Mutations in a minibinder against a TlpA family protein disulfide reductase

The target is a TlpA family protein disulfide reductase from Gammaproteobacteria.
Target sequence: MREPIRIRLMVFAVMAVLTACARPDASYPLLDGGSLDFAKLKGRVVFINYWAEWCAPCREEIPEFNAFAAAHPEQVQVLSVNFDGVVADTLATQARGLGIEFPTLLRDPRSEFGVPPPMGLPETLVLDRGGKLLRVLAGPQTRADLEAVLAGISP
Starting design, the first baseline: SYSDDEIFDIMVRNYRGYFRSVRKGDPDRARYYFKMAKYKRRVLRRRFREEGDEEGFARRMDEALERARQ

This is the structural model for those sequences.
Amino acid sequence: MREPIRIRLMVFAVMAVLTACARPDASYPLLDGGSLDFAKLKGRVVFINYWAEWCAPCREEIPEFNAFAAAHPEQVQVLSVNFDGVVADTLATQARGLGIEFPTLLRDPRSEFGVPPPMGLPETLVLDRGGKLLRVLAGPQTRADLEAVLAGISP
Amino acid sequence: SYSDDEIFDIMVRNYRGYFRSVRKGDPDRARYYFKMAKYKRRVLRRRFREEGDEEGFARRMDEALERARQ
Repeated sequence: MREPIRIRLMVFAVMAVLTACARPDASYPLLDGGSLDFAKLKGRVVFINYWAEWCAPCREEIPEFNAFAAAHPEQVQVLSVNFDGVVADTLATQARGLGIEFPTLLRDPRSEFGVPPPMGLPETLVLDRGGKLLRVLAGPQTRADLEAVLAGISP
Repeated sequence: SYSDDEIFDIMVRNYRGYFRSVRKGDPDRARYYFKMAKYKRRVLRRRFREEGDEEGFARRMDEALERARQ
């Protein structure tokens, strides 16, 4: 009895499809829904701000980042990442409590940029318009500090 | 990036900030400095454990805490 080739090929194809579907998603889910694709941010300068609920200087700088982001809606993207890795309702409560008005990522993108874990908080990663890590800002920043960083980056 | 000695020095400054904040009656700042010190202790403990030097970690921690109290 000859087994039909179609049955063997179908089993092999199903295995290949399942393997492909298991690949990690490169998109970053957002706290308030949807997802972020860093490739779609090219052309903008990106500021990735790391914070924790217990971080007093993080809370003090958040209004400066809110004002900076609001002033540059086309040229800048500010992003929020929780240092403790809290999730779900805890993350939402903490982000609201800090008054964060820019998008919060549910996953830390830091390793994609080759940056070791923060040694202090707050810390902000700056990506140039090409999506490459330009610098790391250690400690609290003012609106003026952020404006100076932006002004130093070519349009 | 940071050496063990540099991390210990920053950690000592964090503990000093903690003690100062407690004296000033600033619990918000005290919590911040204590959390930052604890994080660095965890990082250093992991590094020393990976090198098989848990005893060296304990000794260096005792020295750092003594420095912070001075």
Nothing here was tested at the bench: the structures, and every effect on binding, are a model's predictions.

1. What happens when Ile7Arg, Asp28Gly, Arg31Lys and Tyr39Ile are made together? In the baseline, Ile7 on helix 1 packs against the target's Met119. The other three are on helix 2: Asp28 forms a salt bridge with the target's Arg59, Arg31 pairs with Glu53 and lies on Trp54, and Tyr39 packs on Phe83 and Met119 and hydrogen-bonds to the backbone of Pro118.
Result: the set is predicted to be very harmful, and the baseline stays. The model finds no reliable placement for this design, so its new contacts can't be read. One plausible factor is Arg7, which would bring a charge to nonpolar Met119.

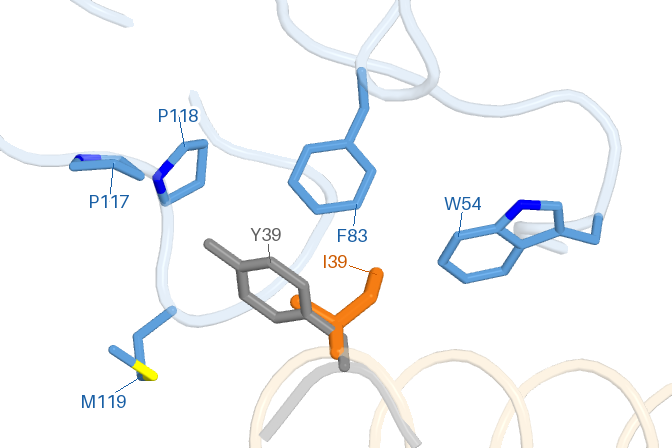
Tyr39Ile, with the old side chain gray, the new one orange and the target's Trp54, Phe83, Pro117, Pro118 and Met119 blue; the variant is laid onto the earlier pose. Here and below, any dashes link polar atoms that lie close in one sampled model; some don't hold up in repeat predictions, and the text doesn't count them.

2. Can helix 2 take Arg29Lys, Arg31Ile and Tyr39Trp? Arg29 forms a salt bridge with the target's Glu60, Arg31 reaches Glu53 and Trp54, and Tyr39 has the contacts just described.
Result: this design is predicted to be harmful, so the baseline is kept. Lys29 holds no lasting contact and Ile31 only grazes Trp54. Trp39 does gain packing on Pro117 and Pro118, while keeping Phe83 and Met119. Probably the wider contact at 39 doesn't make up for what 29 and 31 give up.

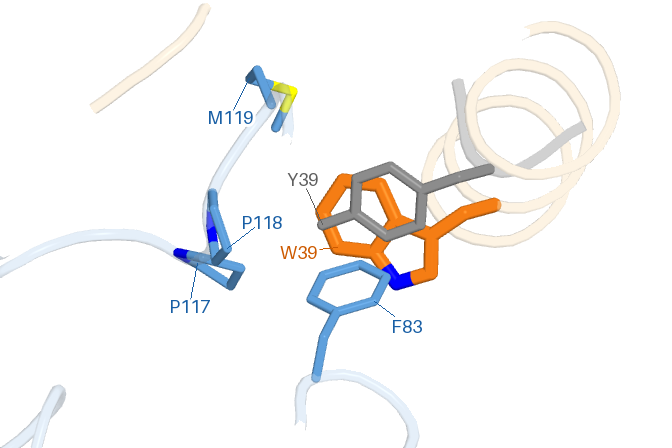
Tyr39Trp beside the target's Phe83, Pro117, Pro118 and Met119.

3. Suppose both arginines become nonpolar: Arg29Met and Arg31Phe, along with Met36Leu. The arginines pair with the target's Glu60 and Glu53, and Arg31 also covers Trp54. Met36, further along helix 2, packs on Trp54, Gly120 and Leu121.
Result: the trio is predicted to be helpful, and all three mutations enter the baseline. Met29 now packs on Pro57, Phe31 stays on Trp54, and Leu36 keeps Trp54 and Gly120 but not Leu121. Tyr39 also loses its hydrogen bond to Pro118. Nonpolar side chains may suit Pro57 and Trp54 well enough to outweigh the lost salt bridges, though the mutations weren't separated.

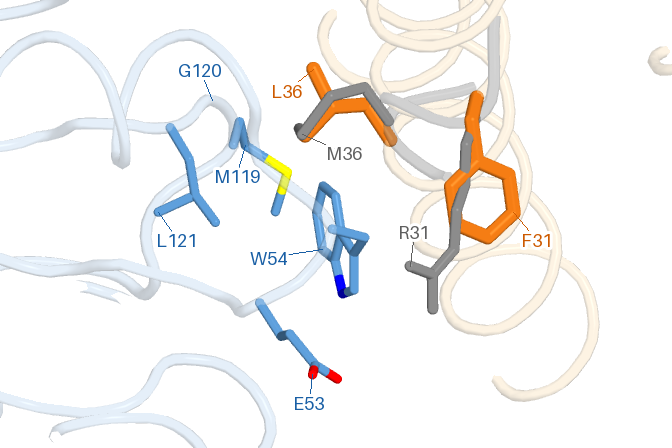
Met36Leu and Arg31Phe, with the target's Glu53, Trp54, Met119, Gly120 and Leu121.

4. How much do modest changes matter? This design carries Ile7Met, Asp28Glu and Met29Ile. In the baseline, Ile7 makes only slight contact with the target's Met119, Asp28 pairs with Arg59, and Met29 packs on Pro57.
Result: predicted to be very harmful; the baseline is unchanged. The model can't place the design dependably. Each mutation keeps the general character of the side chain, so the contacts offer no clear explanation.

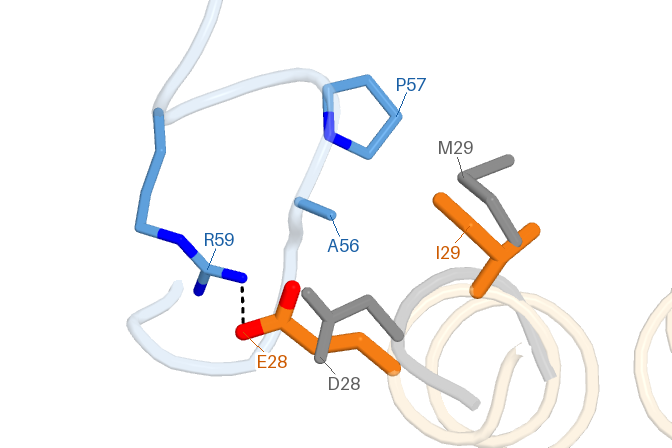
Asp28Glu and Met29Ile near the target's Ala56, Pro57 and Arg59.

5. What if helix 2 takes four mutations at once, Asp28Tyr, Phe31Val, Tyr32Phe and Lys35Phe? Asp28 pairs with the target's Arg59, while Phe31 and Lys35 both lie on Trp54. Tyr32 packs on Trp54, Cys55, Pro57 and Leu121 and hydrogen-bonds to the backbone of Leu121.
Result: the combination is predicted to be very harmful and is dropped. Again there is no trustworthy pose to read. The set removes the charge at 28 and the hydroxyl at 32, and either loss could contribute.

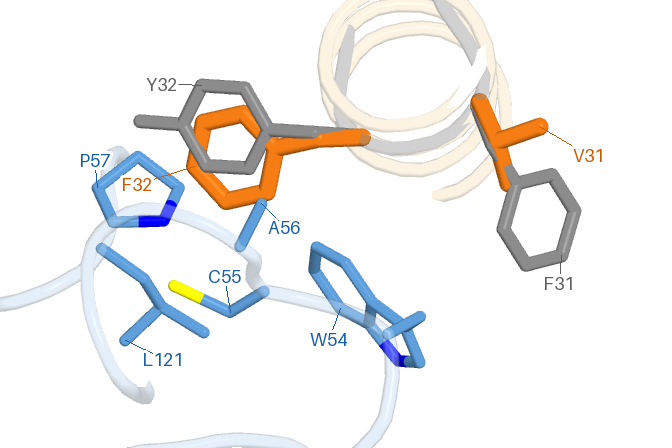
Tyr32Phe and Phe31Val, laid onto the earlier pose, with the target's Trp54, Cys55, Ala56, Pro57 and Leu121.

6. Do Ile7Leu, Ile10Leu, Asp28Glu and Phe31Ser improve on the baseline? Ile7 and Ile10, both on helix 1, meet the target's Met119, the first only lightly. Asp28 forms its salt bridge with Arg59, and Phe31 covers Trp54.
Result: these mutations are predicted to be very harmful, and none is kept. Leu7 packs more firmly on Met119, and Glu28 keeps Arg59 while adding Ala56. Leu10, however, loses its lasting contact, and so does Ser31. Serine is small and polar, a likely poor substitute for an aromatic ring on Trp54.

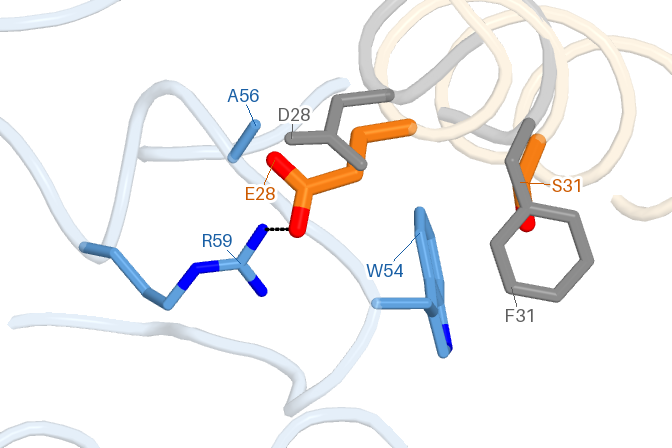
Asp28Glu and Phe31Ser, with the target's Trp54, Ala56 and Arg59.

7. Now two positions on helix 2 change again: Met29Tyr and Phe31Arg. Met29 packs on the target's Pro57 and Phe31 on Trp54. Is a ring at 29 and a charge at 31 a better arrangement?
Result: the pair is predicted to be helpful, and both mutations join the baseline. Tyr29 packs on Ala56, Pro57 and Glu60 and hydrogen-bonds to Glu60. Arg31 restores the salt bridge with Glu53 and still covers Trp54. The likely reason is that both positions now combine packing with a polar or charged link, but the credit is shared.

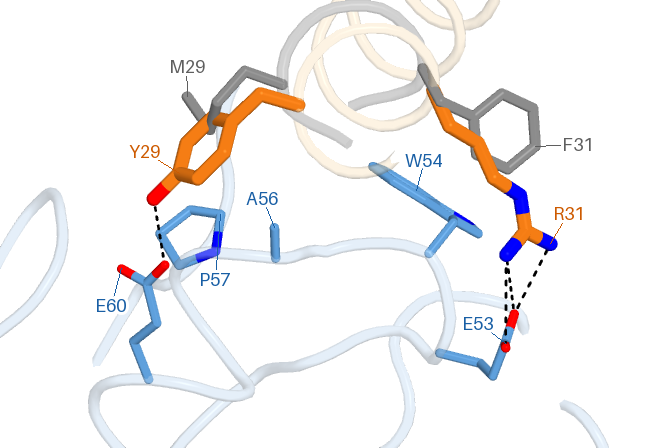
Met29Tyr and Phe31Arg around the target's Glu53, Trp54, Ala56, Pro57 and Glu60.

8. Could the same helix accept Tyr29Val, Tyr32Arg and Lys35Glu? Tyr29 holds the target's Ala56, Pro57 and Glu60. Tyr32 packs on Trp54, Cys55 and Pro57 and hydrogen-bonds to the backbone of Leu121, and Lys35 lies along Trp54.
Result: it's predicted to be very harmful, so the baseline stands. The design has no dependable pose. Two tyrosines are lost together, and with them probably much of the aromatic packing in this region.

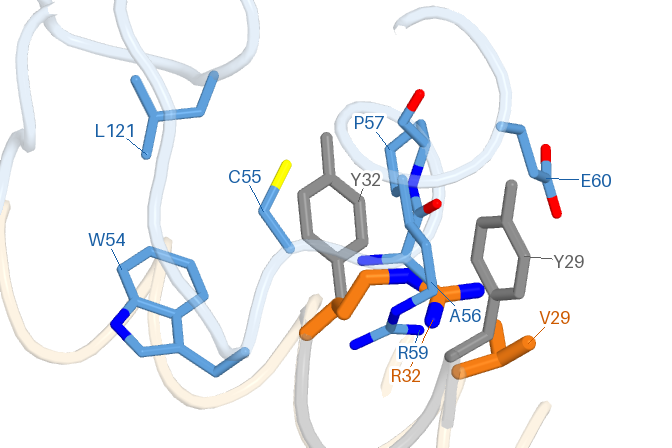
Tyr32Arg and Tyr29Val, laid onto the earlier pose, with the target's Trp54, Cys55, Ala56, Pro57, Arg59, Glu60 and Leu121.

9. Is a branched nonpolar side chain enough at 36 and 39? The mutations are Leu36Val and Tyr39Ile. Leu36 packs on the target's Trp54 and Gly120, and Tyr39 on Phe83 and Met119.
Result: the pair is predicted to be harmful, and the baseline holds. Val36 keeps Trp54 but loses Gly120. Ile39 keeps Phe83 and exchanges Met119 for Trp54, while Tyr32 gains packing on Leu121. Both new side chains are smaller, which may leave this part of the interface less well filled.

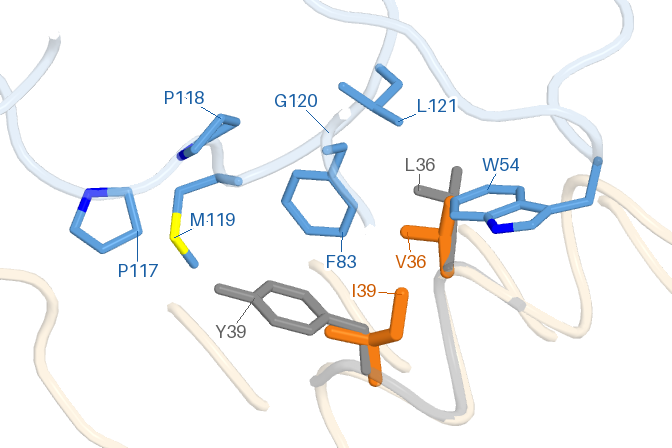
Tyr39Ile and Leu36Val near the target's Trp54, Phe83, Pro117, Pro118, Met119, Gly120 and Leu121.

10. What do Tyr32Phe, Leu36Ile and Tyr39Asp do together? Tyr32 combines packing on the target's Trp54, Cys55 and Pro57 with its hydrogen bond to the backbone of Leu121. Leu36 touches Trp54 and Gly120, and Tyr39 touches Phe83 and Met119.
Result: predicted to be very harmful, with nothing carried forward. Phe32 keeps the packing and adds Leu121, but the hydrogen bond is gone. Ile36 keeps both its contacts. Asp39 scarcely meets Phe83, and a small, charged side chain is probably a poor match for that nonpolar surface.

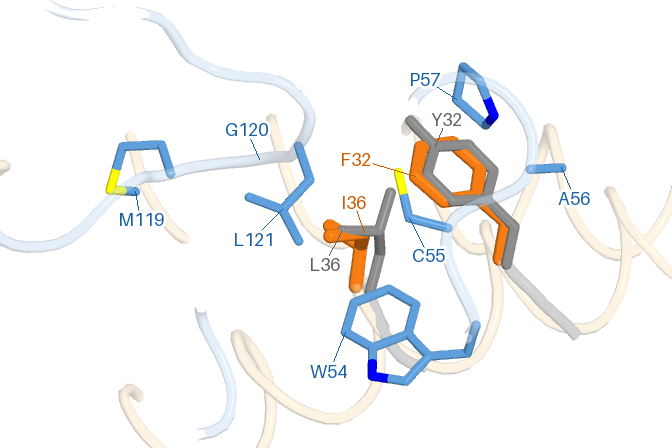
Tyr32Phe and Leu36Ile, with the target's Trp54, Cys55, Ala56, Pro57, Met119, Gly120 and Leu121.

11. Which matters more at 29 and 32, polarity or the ring? This design has Tyr29Asn and Tyr32Leu, plus Val43Ile. Tyr29 packs on the target's Ala56, Pro57 and Glu60 and hydrogen-bonds to Glu60. Tyr32 makes its usual contacts, and Val43 just reaches Met119.
Result: the set is predicted to be very harmful, and the baseline is retained. Without a reliable pose, the question can't be settled. Asn29 is polar and Leu32 nonpolar, but neither has a ring, which may be part of the trouble.

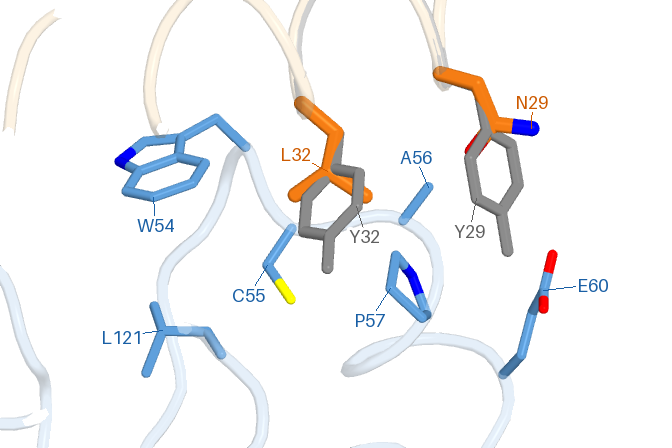
Tyr32Leu and Tyr29Asn, laid onto the earlier pose, with the target's Trp54, Cys55, Ala56, Pro57, Glu60 and Leu121.

12. Next come Ile7Val, Leu36Met, Lys40Leu and Arg46Glu. Ile7 packs on the target's Met119. Leu36 lies on Trp54 and Gly120. Lys40 packs on Met119 and hydrogen-bonds to its backbone, whereas Arg46 has no lasting contact. Does the exchange pay?
Result: the four are predicted to be helpful, and all are carried into the baseline. Val7 and Leu40 both pack on Met119, though the hydrogen bond from 40 is lost. Met36 regains Leu121, and Glu46 still touches nothing steadily. Better nonpolar contact around Met119 and Leu121 is a reasonable guess at the cause, but no single mutation can claim it.

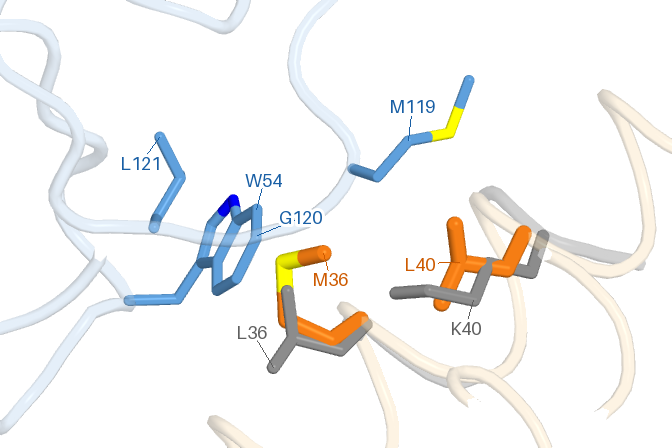
Leu36Met and Lys40Leu beside the target's Trp54, Met119, Gly120 and Leu121.

13. Can more contacts make a worse design? The mutations are Val7Met, Lys35Met, Met36Glu and Tyr39Trp. Val7 packs on the target's Met119, Lys35 on Trp54, and Met36 on Trp54, Gly120 and Leu121. Tyr39 packs on Phe83 and hydrogen-bonds to the backbone of Pro118.
Result: yes, on this evidence; the set is predicted to be very harmful and the baseline remains. Met7 and Met35 keep their contacts, Trp39 packs on Phe83, Pro118 and Met119, and Asp28 pairs with Arg59. Glu36 even hydrogen-bonds to the backbone of Leu121. Its charge in a largely nonpolar setting may be costly.

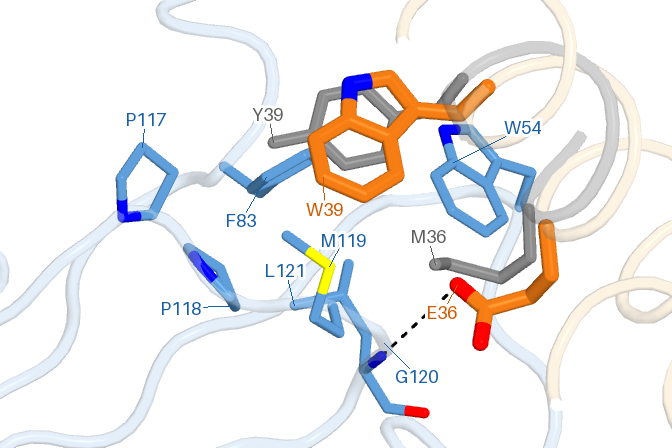
Met36Glu and Tyr39Trp, with the target's Trp54, Phe83, Pro117, Pro118, Met119, Gly120 and Leu121.

14. Would a charge at 29 serve better than a ring? Tyr29Arg comes with Tyr39Phe and Leu40Ile. Tyr29 holds the target's Ala56, Pro57 and Glu60, Tyr39 has Phe83 and the Pro118 backbone, and Leu40 packs on Met119.
Result: predicted to be very harmful, so the baseline is untouched. Arg29 forms a salt bridge with Glu60 and keeps Pro57, but loses Ala56. Phe39 keeps only Phe83, Ile40 merely brushes Met119, and Val7 lets go of it. Phenylalanine has no hydroxyl to hydrogen-bond with Pro118, one likely part of the loss.

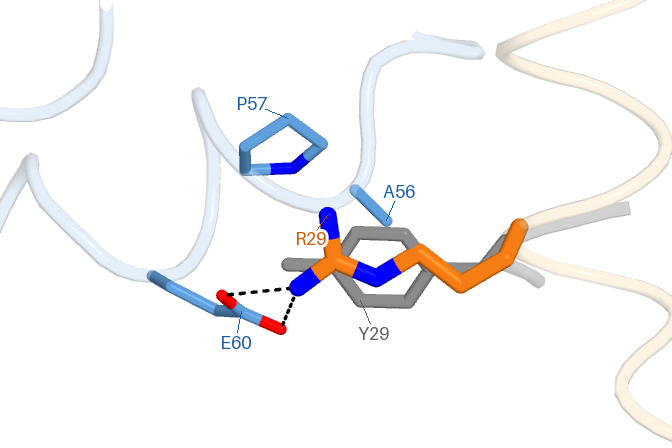
Tyr29Arg near the target's Ala56, Pro57 and Glu60.

15. How do Arg31His, Lys35Ile and Leu40Phe fare? Arg31 pairs with the target's Glu53 and covers Trp54, Lys35 also lies on Trp54, and Leu40 packs on Met119.
Result: the trio is predicted to be very harmful, and the baseline stays. Ile35 and Phe40 keep their packing, but His31 hardly meets Trp54 and loses Glu53, and Tyr39 loses its hydrogen bond to Pro118. The weakened contact at 31 is a likely contributor, since histidine is shorter and less reliably charged than arginine.

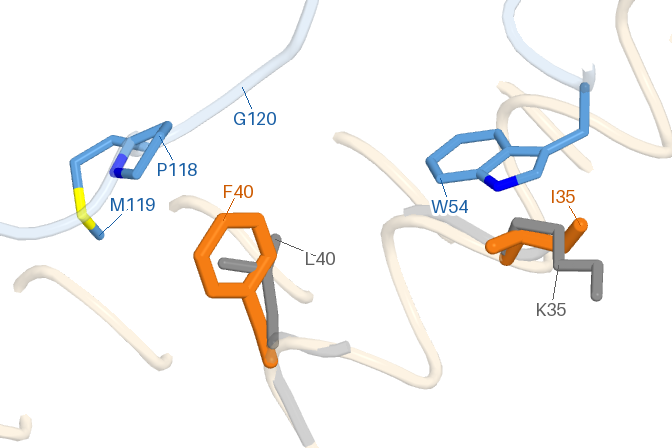
Leu40Phe and Lys35Ile, with the target's Trp54, Pro118, Met119 and Gly120.

16. Finally, what about Ser1Tyr, Tyr32Val, Lys35Ile and Arg47Met? Ser1, in the loop before helix 1, lightly touches the target's Pro116, and Arg47 does the same to Met119. Tyr32 has its packing and its hydrogen bond to Leu121, and Lys35 lies on Trp54.
Result: this design is predicted to be very harmful and isn't adopted. The model gives no dependable pose. Val32 has neither the ring nor the hydroxyl of tyrosine, which is probably a serious loss.

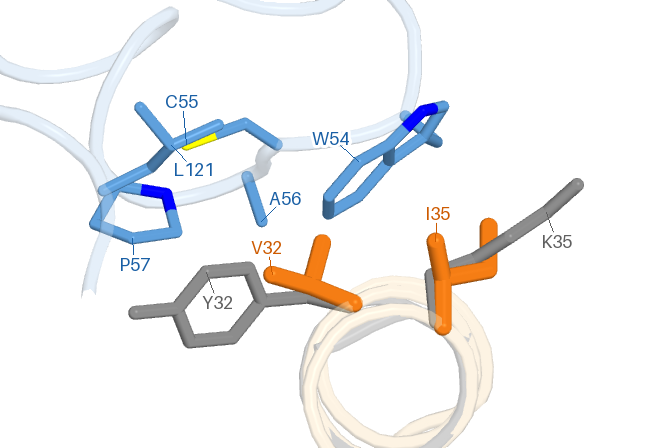
Tyr32Val and Lys35Ile, laid onto the earlier pose, with the target's Trp54, Cys55, Ala56, Pro57 and Leu121.

The best design overall is the baseline set in trial 12, predicted to be much better than the starting design. It differs from the start by Ile7Val, Arg29Tyr, Lys40Leu and Arg46Glu; positions 31 and 36 have returned to their original Arg and Met.
Final design: SYSDDEVFDIMVRNYRGYFRSVRKGDPDYARYYFKMAKYLRRVLRERFREEGDEEGFARRMDEALERARQ

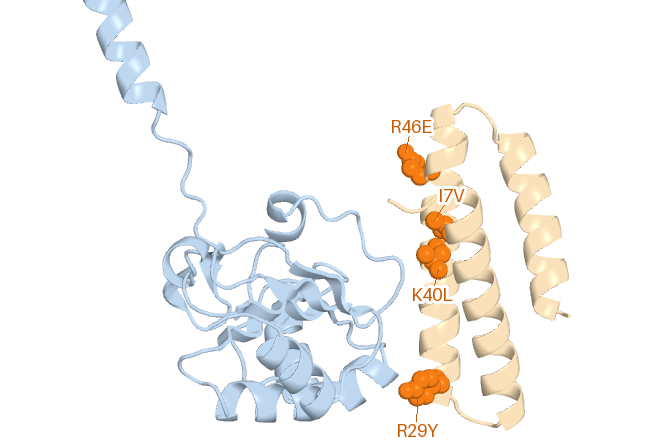
The whole final complex, with the target pale blue, the binder pale orange and the side chains that differ from the start shown as orange spheres.

What does this target want from a binder? The predictions favor a helix that covers Trp54, Ala56 and Pro57 and continues to Phe83 and the Pro118 to Leu121 loop. At 32 they favor tyrosine, for its packing and its hydrogen bond to Leu121; Phe, Arg, Leu and Val all appear only in losing sets. Tyrosine is also favored at 39, where Ile, Trp, Asp and Phe never win, even when Trp adds contacts. At 29, Tyr is the latest choice to succeed, after Met. At 31, Arg joins Glu53 to Trp54, though Phe also served for a time.

Position 36 suits Met or Leu, while 7 and 40 suit modest nonpolar side chains, Val and Leu, against Met119. Lys35 is best left alone, since no replacement tried there wins. Asp28 is less clear: every replacement falls in a losing set, yet its salt bridge with Arg59 is absent from the final interface, and its return in three later designs rescues none of them. The things to avoid are charge at 36 or 39 and small side chains over Trp54. Because mutations always came in groups, these are leanings, not proofs.